The target is the RNA-binding protein Hfq from Bartonella tribocorum.

Target sequence: MAERSQHLQDVFLNTVRKQKISLTIFLVNGVKLTGIVTSFDSFCVLLRRDGHAQLVYKHAISTIMPGQPVQMFEGESPE

Starting minibinder: SSEEEEIEELLELLKELMPQLSGEEKEEVMETAESFIKEFGSSAIVIRNALVVAIFQVQRILERKRAQ

Here is the predicted structure of the unmutated complex.
């Protein structure tokens, strides 16, 4: 079950990264960061806004929100 | 149909995780999912996104509990 939820996170983050969909990251301290995901791994998300990159550790994240609906599993259906 | 199957799988995963949360934590997660749906509508794509976001938030909560 933990692997399934981790896979789900990876698919979501990779989808917004590839589609350049803006992501808002809500930090546990109440700070909100908005930008485009350019990279991530199991510990971190790299968020870019206005030519600046912020490395965000996942343990500091409360939740994430895409700025628009995200079509996941792109490439399964021709558009 | 495949979106509906994924929604059911996401709901099952959420049901397995939610009992580990306090009542306040459950409300926080539900509010997050509901606000996304209110903003973008209730299409299958949006519902799936809302569930993914909810599961991510639950995982963050649970990992913080285990680390502290």
């Amino acid at each position: 079950m933990a692997e399934r939820s981790q896979h789900l996170q990876d698919v979501f983050l990779n989808t917004v990264r590839k589609q350049k969909i803006s992501l808002t990251i809500f930090l546990v301290n109440g700070v909100k960061l908005t930008g485009i995901v350019t990279s991530f791994d199991s510990f971190c998300v790299l968020l870019r806004r206005d030519g600046h990159a912020q490395l965000v550790y996942k343990h500091a994240i409360s939740t994430i929100m895409p700025g628009q609906p995200v079509q996941m599993f792109e490439g399964e259906s021709p558009e | 149909s495949s979106e509906e199957e994924e929604i059911e799988e996401l709901l099952e995963l959420l049901k397995e995780l939610m009992p580990q949360l306090s009542g306040e934590e459950k409300e926080e997660v539900m509010e997050t999912a509901e606000s996304f749906i209110k903003e973008f509508g209730s299409s299958a794509i949006v519902i799936r996104n809302a569930l993914v976001v909810a599961i991510f938030q639950v995982q963050r909560i649970l990992e913080r509990k285990r680390a502290q």

All structures and binding effects described here are computed predictions, not experimental measurements.

The first variant, E to Q at position 9 with F to Y at position 56, is predicted to bind far worse than the starting design. Binder E9 only grazes target R4, whereas F56 rests against target Q9, I61 and I64. The variant has no reliable pose, but a hydroxyl may be unwelcome beside those isoleucines.

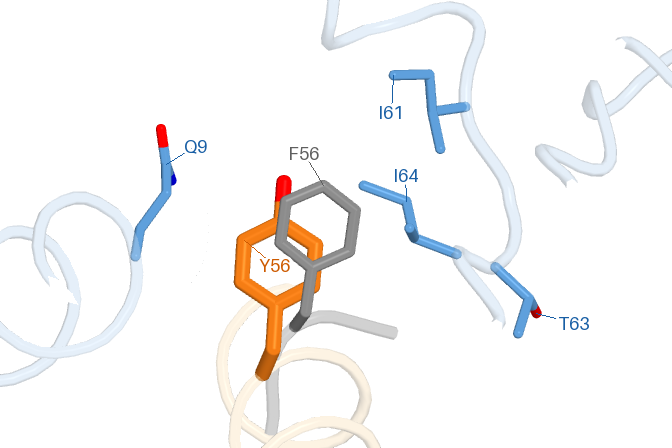
F to Y at position 56, old side chain gray and new orange, with target Q9, I61, T63 and I64 in blue. These views use one predicted model apiece and draw its polar contacts as dashes; the text follows the consensus of the predictions, so the two can differ.

For F to Y at position 56 with Q to M at position 57, predicted binding is sharply down. Binder Q57, on helix 3, originally leans on target T63; the variant cannot be placed confidently. The recurring tyrosine is suspect, though never tested alone.

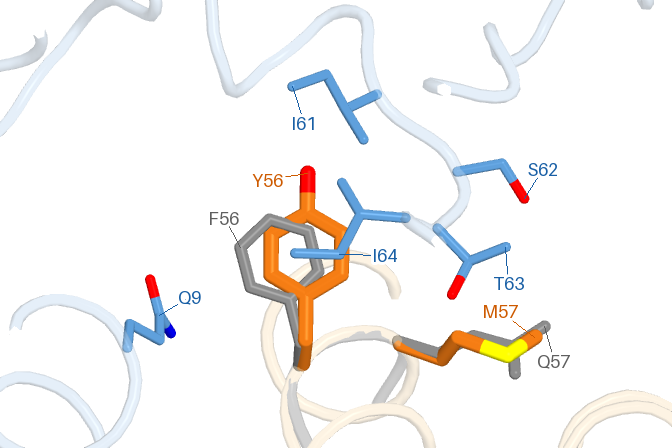
F to Y at position 56 and Q to M at position 57, overlaid on the earlier pose near target Q9, T63 and I64.

E to N at position 3 with E to R at position 28 has essentially no computed effect on binding. Binder position 3 begins to brush target E76, while position 28 loses its faint touch on target S62. Both seem peripheral.

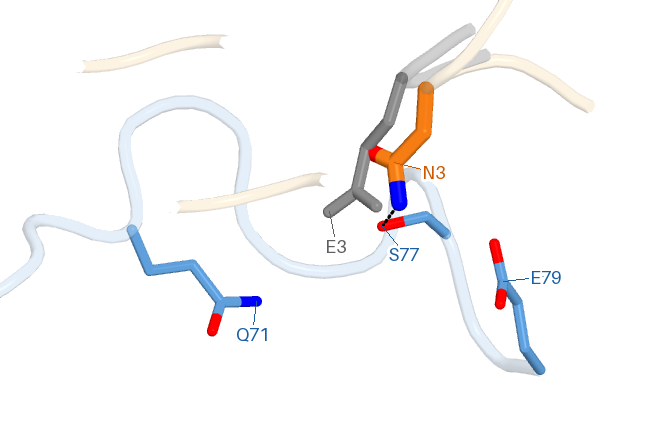
E to N at position 3, with target Q71, S77 and E79.

With E to R at position 3 and R to Y at position 64, modelled binding is impaired. Binder R3 merely skims target Q71. Binder R64 lies against target V28 and hydrogen-bonds to the I61 backbone; tyrosine keeps neither contact, a plausible cause.

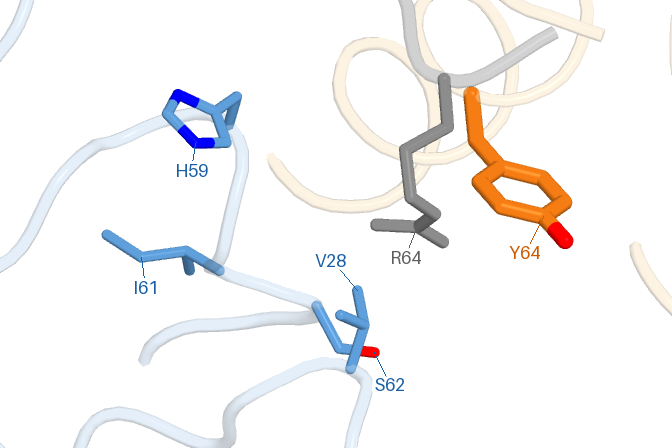
R to Y at position 64, with target V28 and I61.

Pair E to D at position 16 with R to Y at position 64, and expected affinity worsens. The shorter acid still reaches target M1, but tyrosine again finds no stable partner. Its rigid ring probably cannot mimic arginine's flexible reach to the backbone.

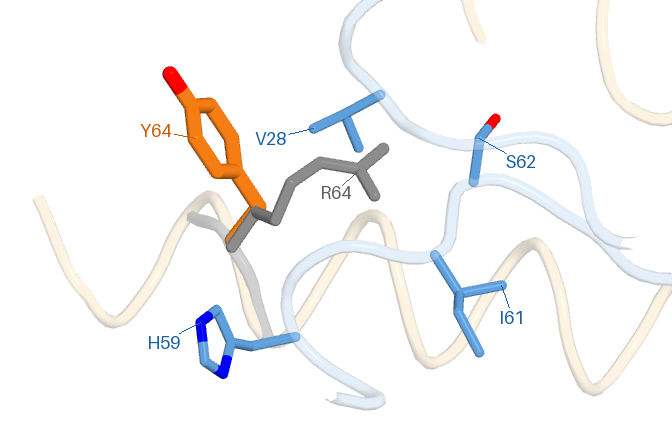
R to Y at position 64, with target V28, H59, I61 and S62.

The variant with F to N at position 56 and R to Y at position 60 is predicted to bind far worse. Binder R60 normally lies along target K58 and I61, hydrogen-bonding to the K58 backbone. Removing it together with the F56 ring leaves no trustworthy pose, so their contributions cannot be separated.

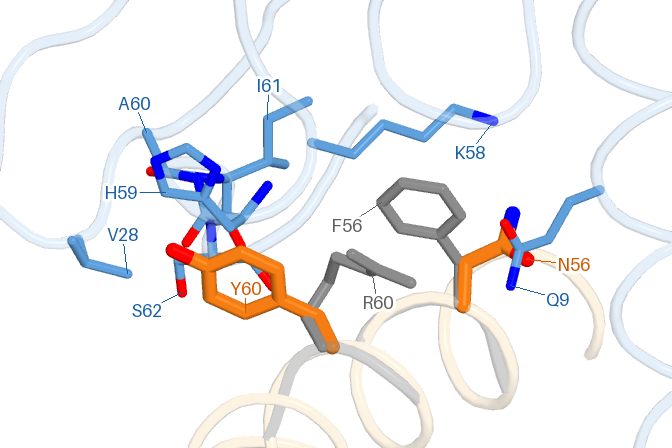
F to N at position 56 and R to Y at position 60, overlaid on the earlier pose near target Q9, K58 and I61.

For E to L at position 3 with R to F at position 48, predicted binding is flat. Leucine gains contact with target E76, and phenylalanine settles against target M72 and F73, which arginine only brushed. The added packing brings no evident benefit.

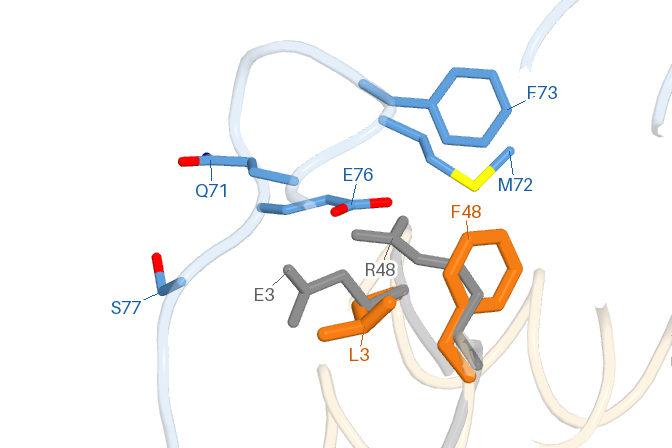
E to L at position 3 and R to F at position 48, with target M72, F73 and E76.

E to R at position 16 with Q to E at position 57 has a strongly unfavorable computed effect on binding. The original residues touch target M1 and T63 respectively. Both replacements alter charge at the interface, but without a dependable pose the contacts cannot say which matters.

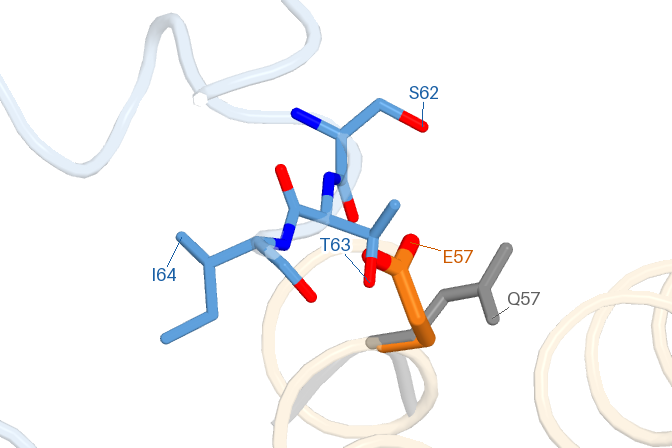
Q to E at position 57, overlaid on the earlier pose near target S62, T63 and I64.

With Q to H at position 57 and R to Q at position 60, modelled binding is improved. Histidine keeps the contact with target T63. Glutamine trades arginine's packing against target K58 and I61 for S62, retains the hydrogen bond to the K58 backbone and also bonds to that of I61. An amide, both donor and acceptor, may suit this exposed backbone. Elsewhere, binder E16 gains a salt bridge to target R4. Both replacements carry forward in the best design so far.

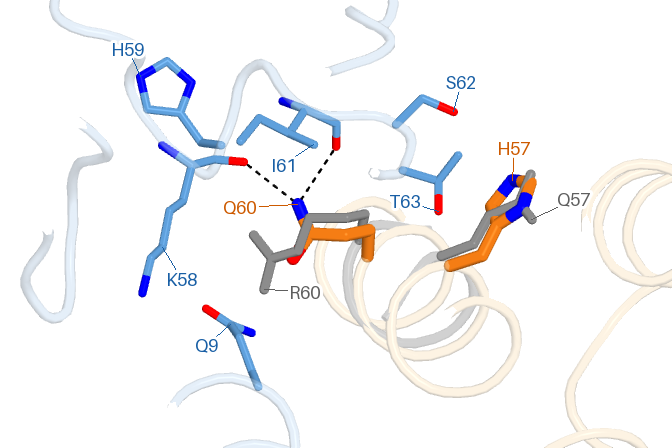
Q to H at position 57 and R to Q at position 60, with target K58, I61, S62 and T63.

Add I to R at position 45 and N to T at position 49, and expected affinity worsens greatly. Arginine extends isoleucine's contact with target Q71 to P69 and V70, while threonine preserves asparagine's hydrogen bond to the V70 backbone. Binder F36 and V53 gain packing, though R48 loses target F73. These contacts do not readily explain so large a drop.

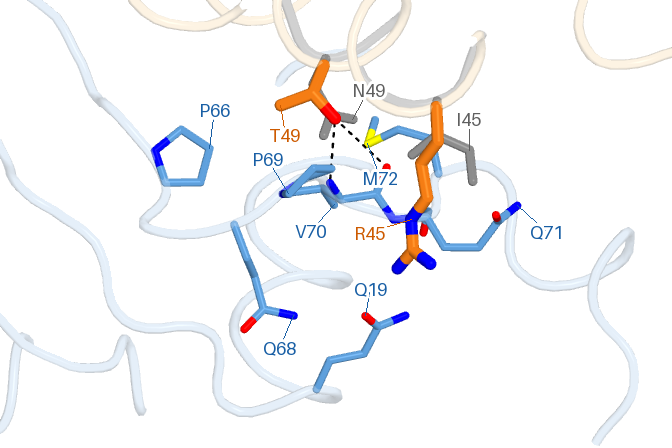
I to R at position 45 and N to T at position 49, with target P69, V70 and Q71.

The variant with K to R at position 26 and I to R at position 45 is predicted to bind far worse. Binder position 26 has no lasting target contact either way, while R45 again spreads over target P69, V70 and Q71. Suspicion therefore falls on R45, perhaps because its charge is costly to shield from water against this partly nonpolar loop.

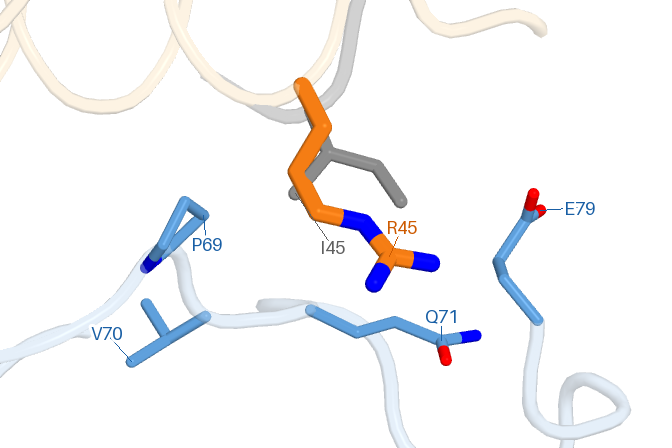
I to R at position 45, with target P69, V70, Q71 and E79.

For N to T at position 49 with F to W at position 56, predicted binding is steeply down. Binder N49 holds the target V70 backbone, and F56 covers target Q9, I61, T63 and I64. With both changed, no convincing pose emerges to distinguish their effects.

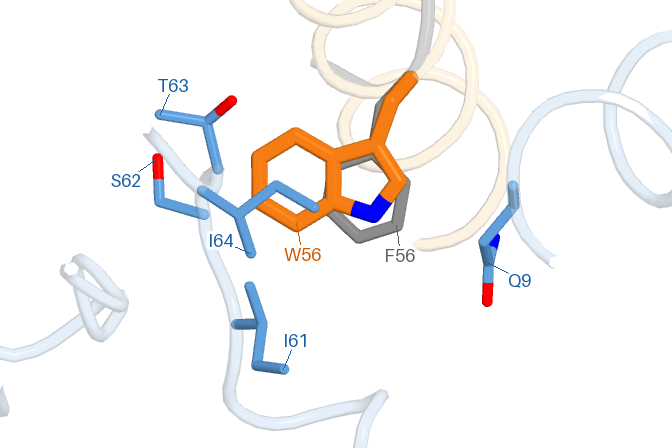
F to W at position 56, overlaid on the earlier pose near target Q9, I61, T63 and I64.

I to R at position 45 with F to W at position 56 has a very unfavorable computed effect on binding. The contacts at target Q71 and around I64 give way to an uncertain pose. Since R45 already accompanies large losses, tryptophan need not be responsible.

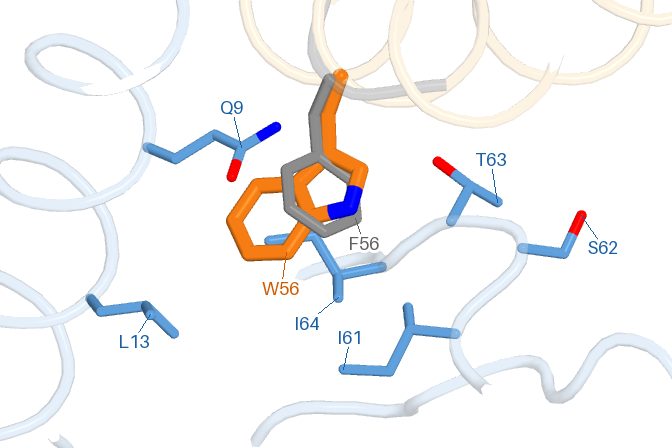
F to W at position 56, with target Q9, L13, T63 and I64.

With V to I at position 53 and Q to S at position 59, modelled binding is improved. Valine hardly reaches the target, whereas isoleucine nestles against target M65 and P66, with a backbone hydrogen bond to T63. Serine turns glutamine's packing against target S5 into a hydrogen bond, and binder H57 gains contact with target S62. Better nonpolar filling and a short polar link could both contribute. Both replacements join the best design so far.

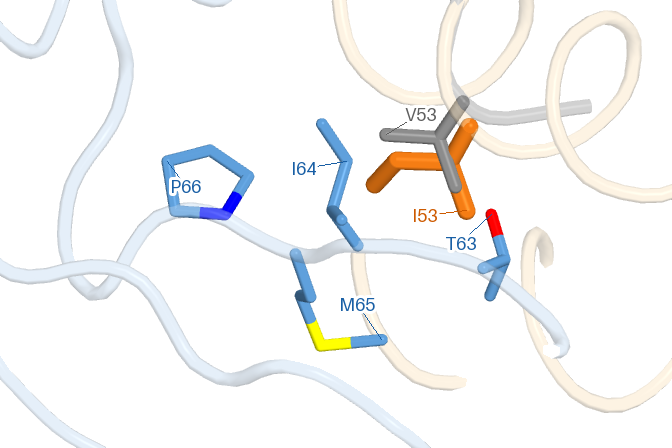
V to I at position 53, with target T63, I64, M65 and P66.

Introduce E to D at position 6 and R to E at position 64, and expected affinity falls a long way. Binder E6 rests on target F73, whereas aspartate sits near the like charge of target E76. Glutamate at 64 loses the bond to the target I61 backbone and only grazes V28. Repulsion and the missing donor may both cost.

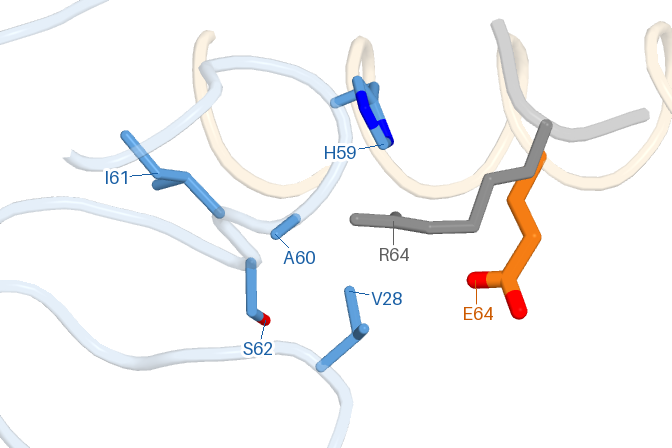
R to E at position 64, with target V28, I61 and S62.

The variant with T to D at position 32 and F to W at position 56 is predicted to bind far worse. Binder T32, on helix 2, lightly touches target T63 and M65, beside the patch under binder F56. A carboxylate may be poorly accommodated there, though there is no reliable pose to check.

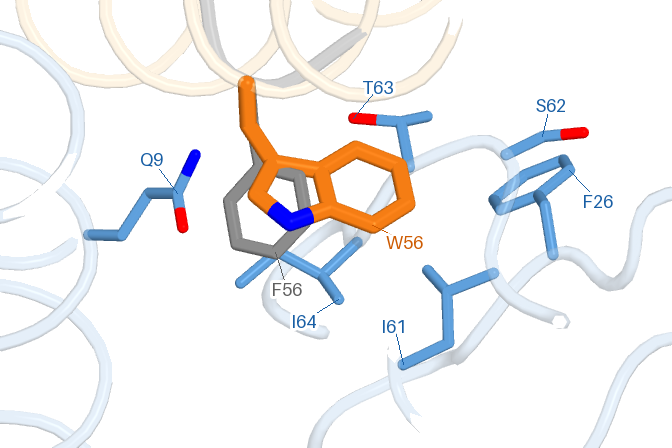
F to W at position 56, overlaid on the earlier pose near target Q9, F26, T63 and I64.

For L to I at position 10 with S to A at position 59, predicted binding is level. Isoleucine keeps the contact with target L8, while alanine gives up the hydrogen bond to target S5. Binder L13 and I55 close in on S5, perhaps compensating, although binder E6 and V52 lose target F73 and L8 respectively. The serine's bond appears dispensable.

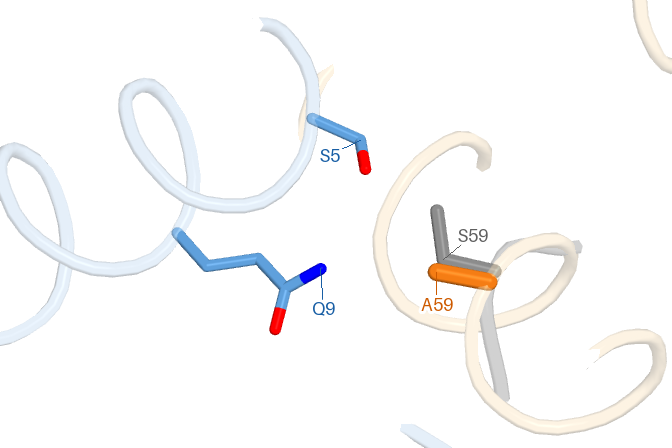
S to A at position 59, with target S5 and Q9.

E to L at position 3 with F to W at position 56 has a roughly neutral computed effect on binding. Binder position 3 loses its faint touch on target Q71. Tryptophan keeps target Q9, T63 and I64 and also reaches target L13. The larger ring can thus fit, suggesting that its earlier losses reflect the accompanying replacements or the surrounding sequence.

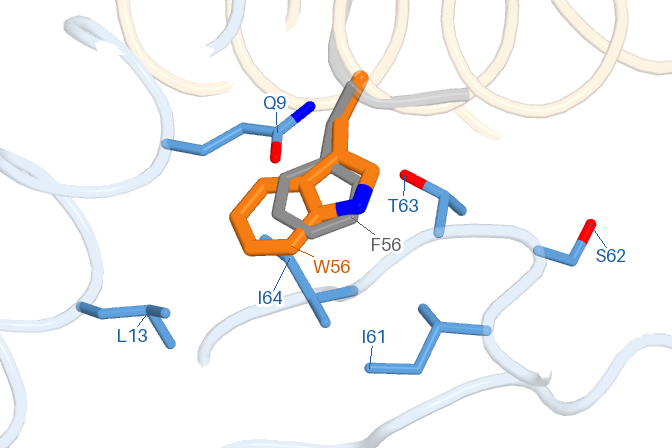
F to W at position 56, with target Q9, L13, T63 and I64.

The best design overall, predicted to bind far better than the start and with a confidently modelled interface, combines V to I at position 53, Q to H at position 57, Q to S at position 59 and R to Q at position 60.

Final sequence: SSEEEEIEELLELLKELMPQLSGEEKEEVMETAESFIKEFGSSAIVIRNALVIAIFHVSQILERKRAQ

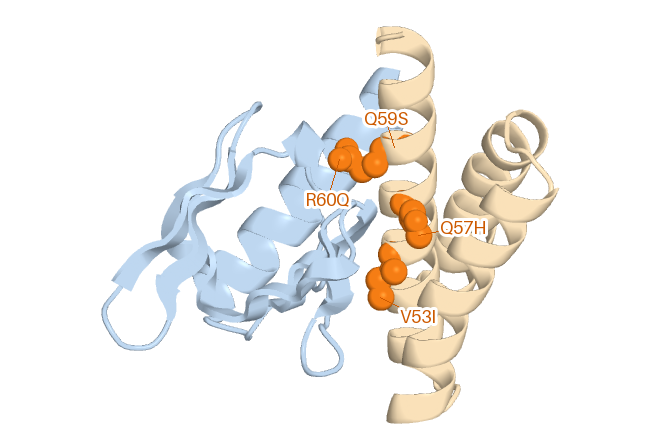
The whole final complex, target pale blue and binder pale orange, with side chains that differ from the start as orange spheres.

The predictions favor a binder whose helix 3 combines nonpolar packing with hydrogen bonds to the target's backbone. For packing, that means V52 against target L8, F12 and M72, I53 against target M65 and P66, and phenylalanine at 56 over target Q9, T63 and I64, with tryptophan tolerated in one setting. On the polar side, they favor H57 against target S62 and T63, a small residue at 59 beside target S5, amides at 49 and 60 for the target backbone at V70, K58 and I61, and arginine at 64 for that of I61. The gains come in pairs, so individual credit remains uncertain. Binder L10, E16, F36 and F40 support the interface from the other helices.

The predictions argue against arginine at 45, tyrosine at 56, and tyrosine or glutamate at 64, and more tentatively against threonine at 49, arginine at 16 and acids at 32 or 57. Extra contact with the target's C-terminal tail shows no predicted benefit.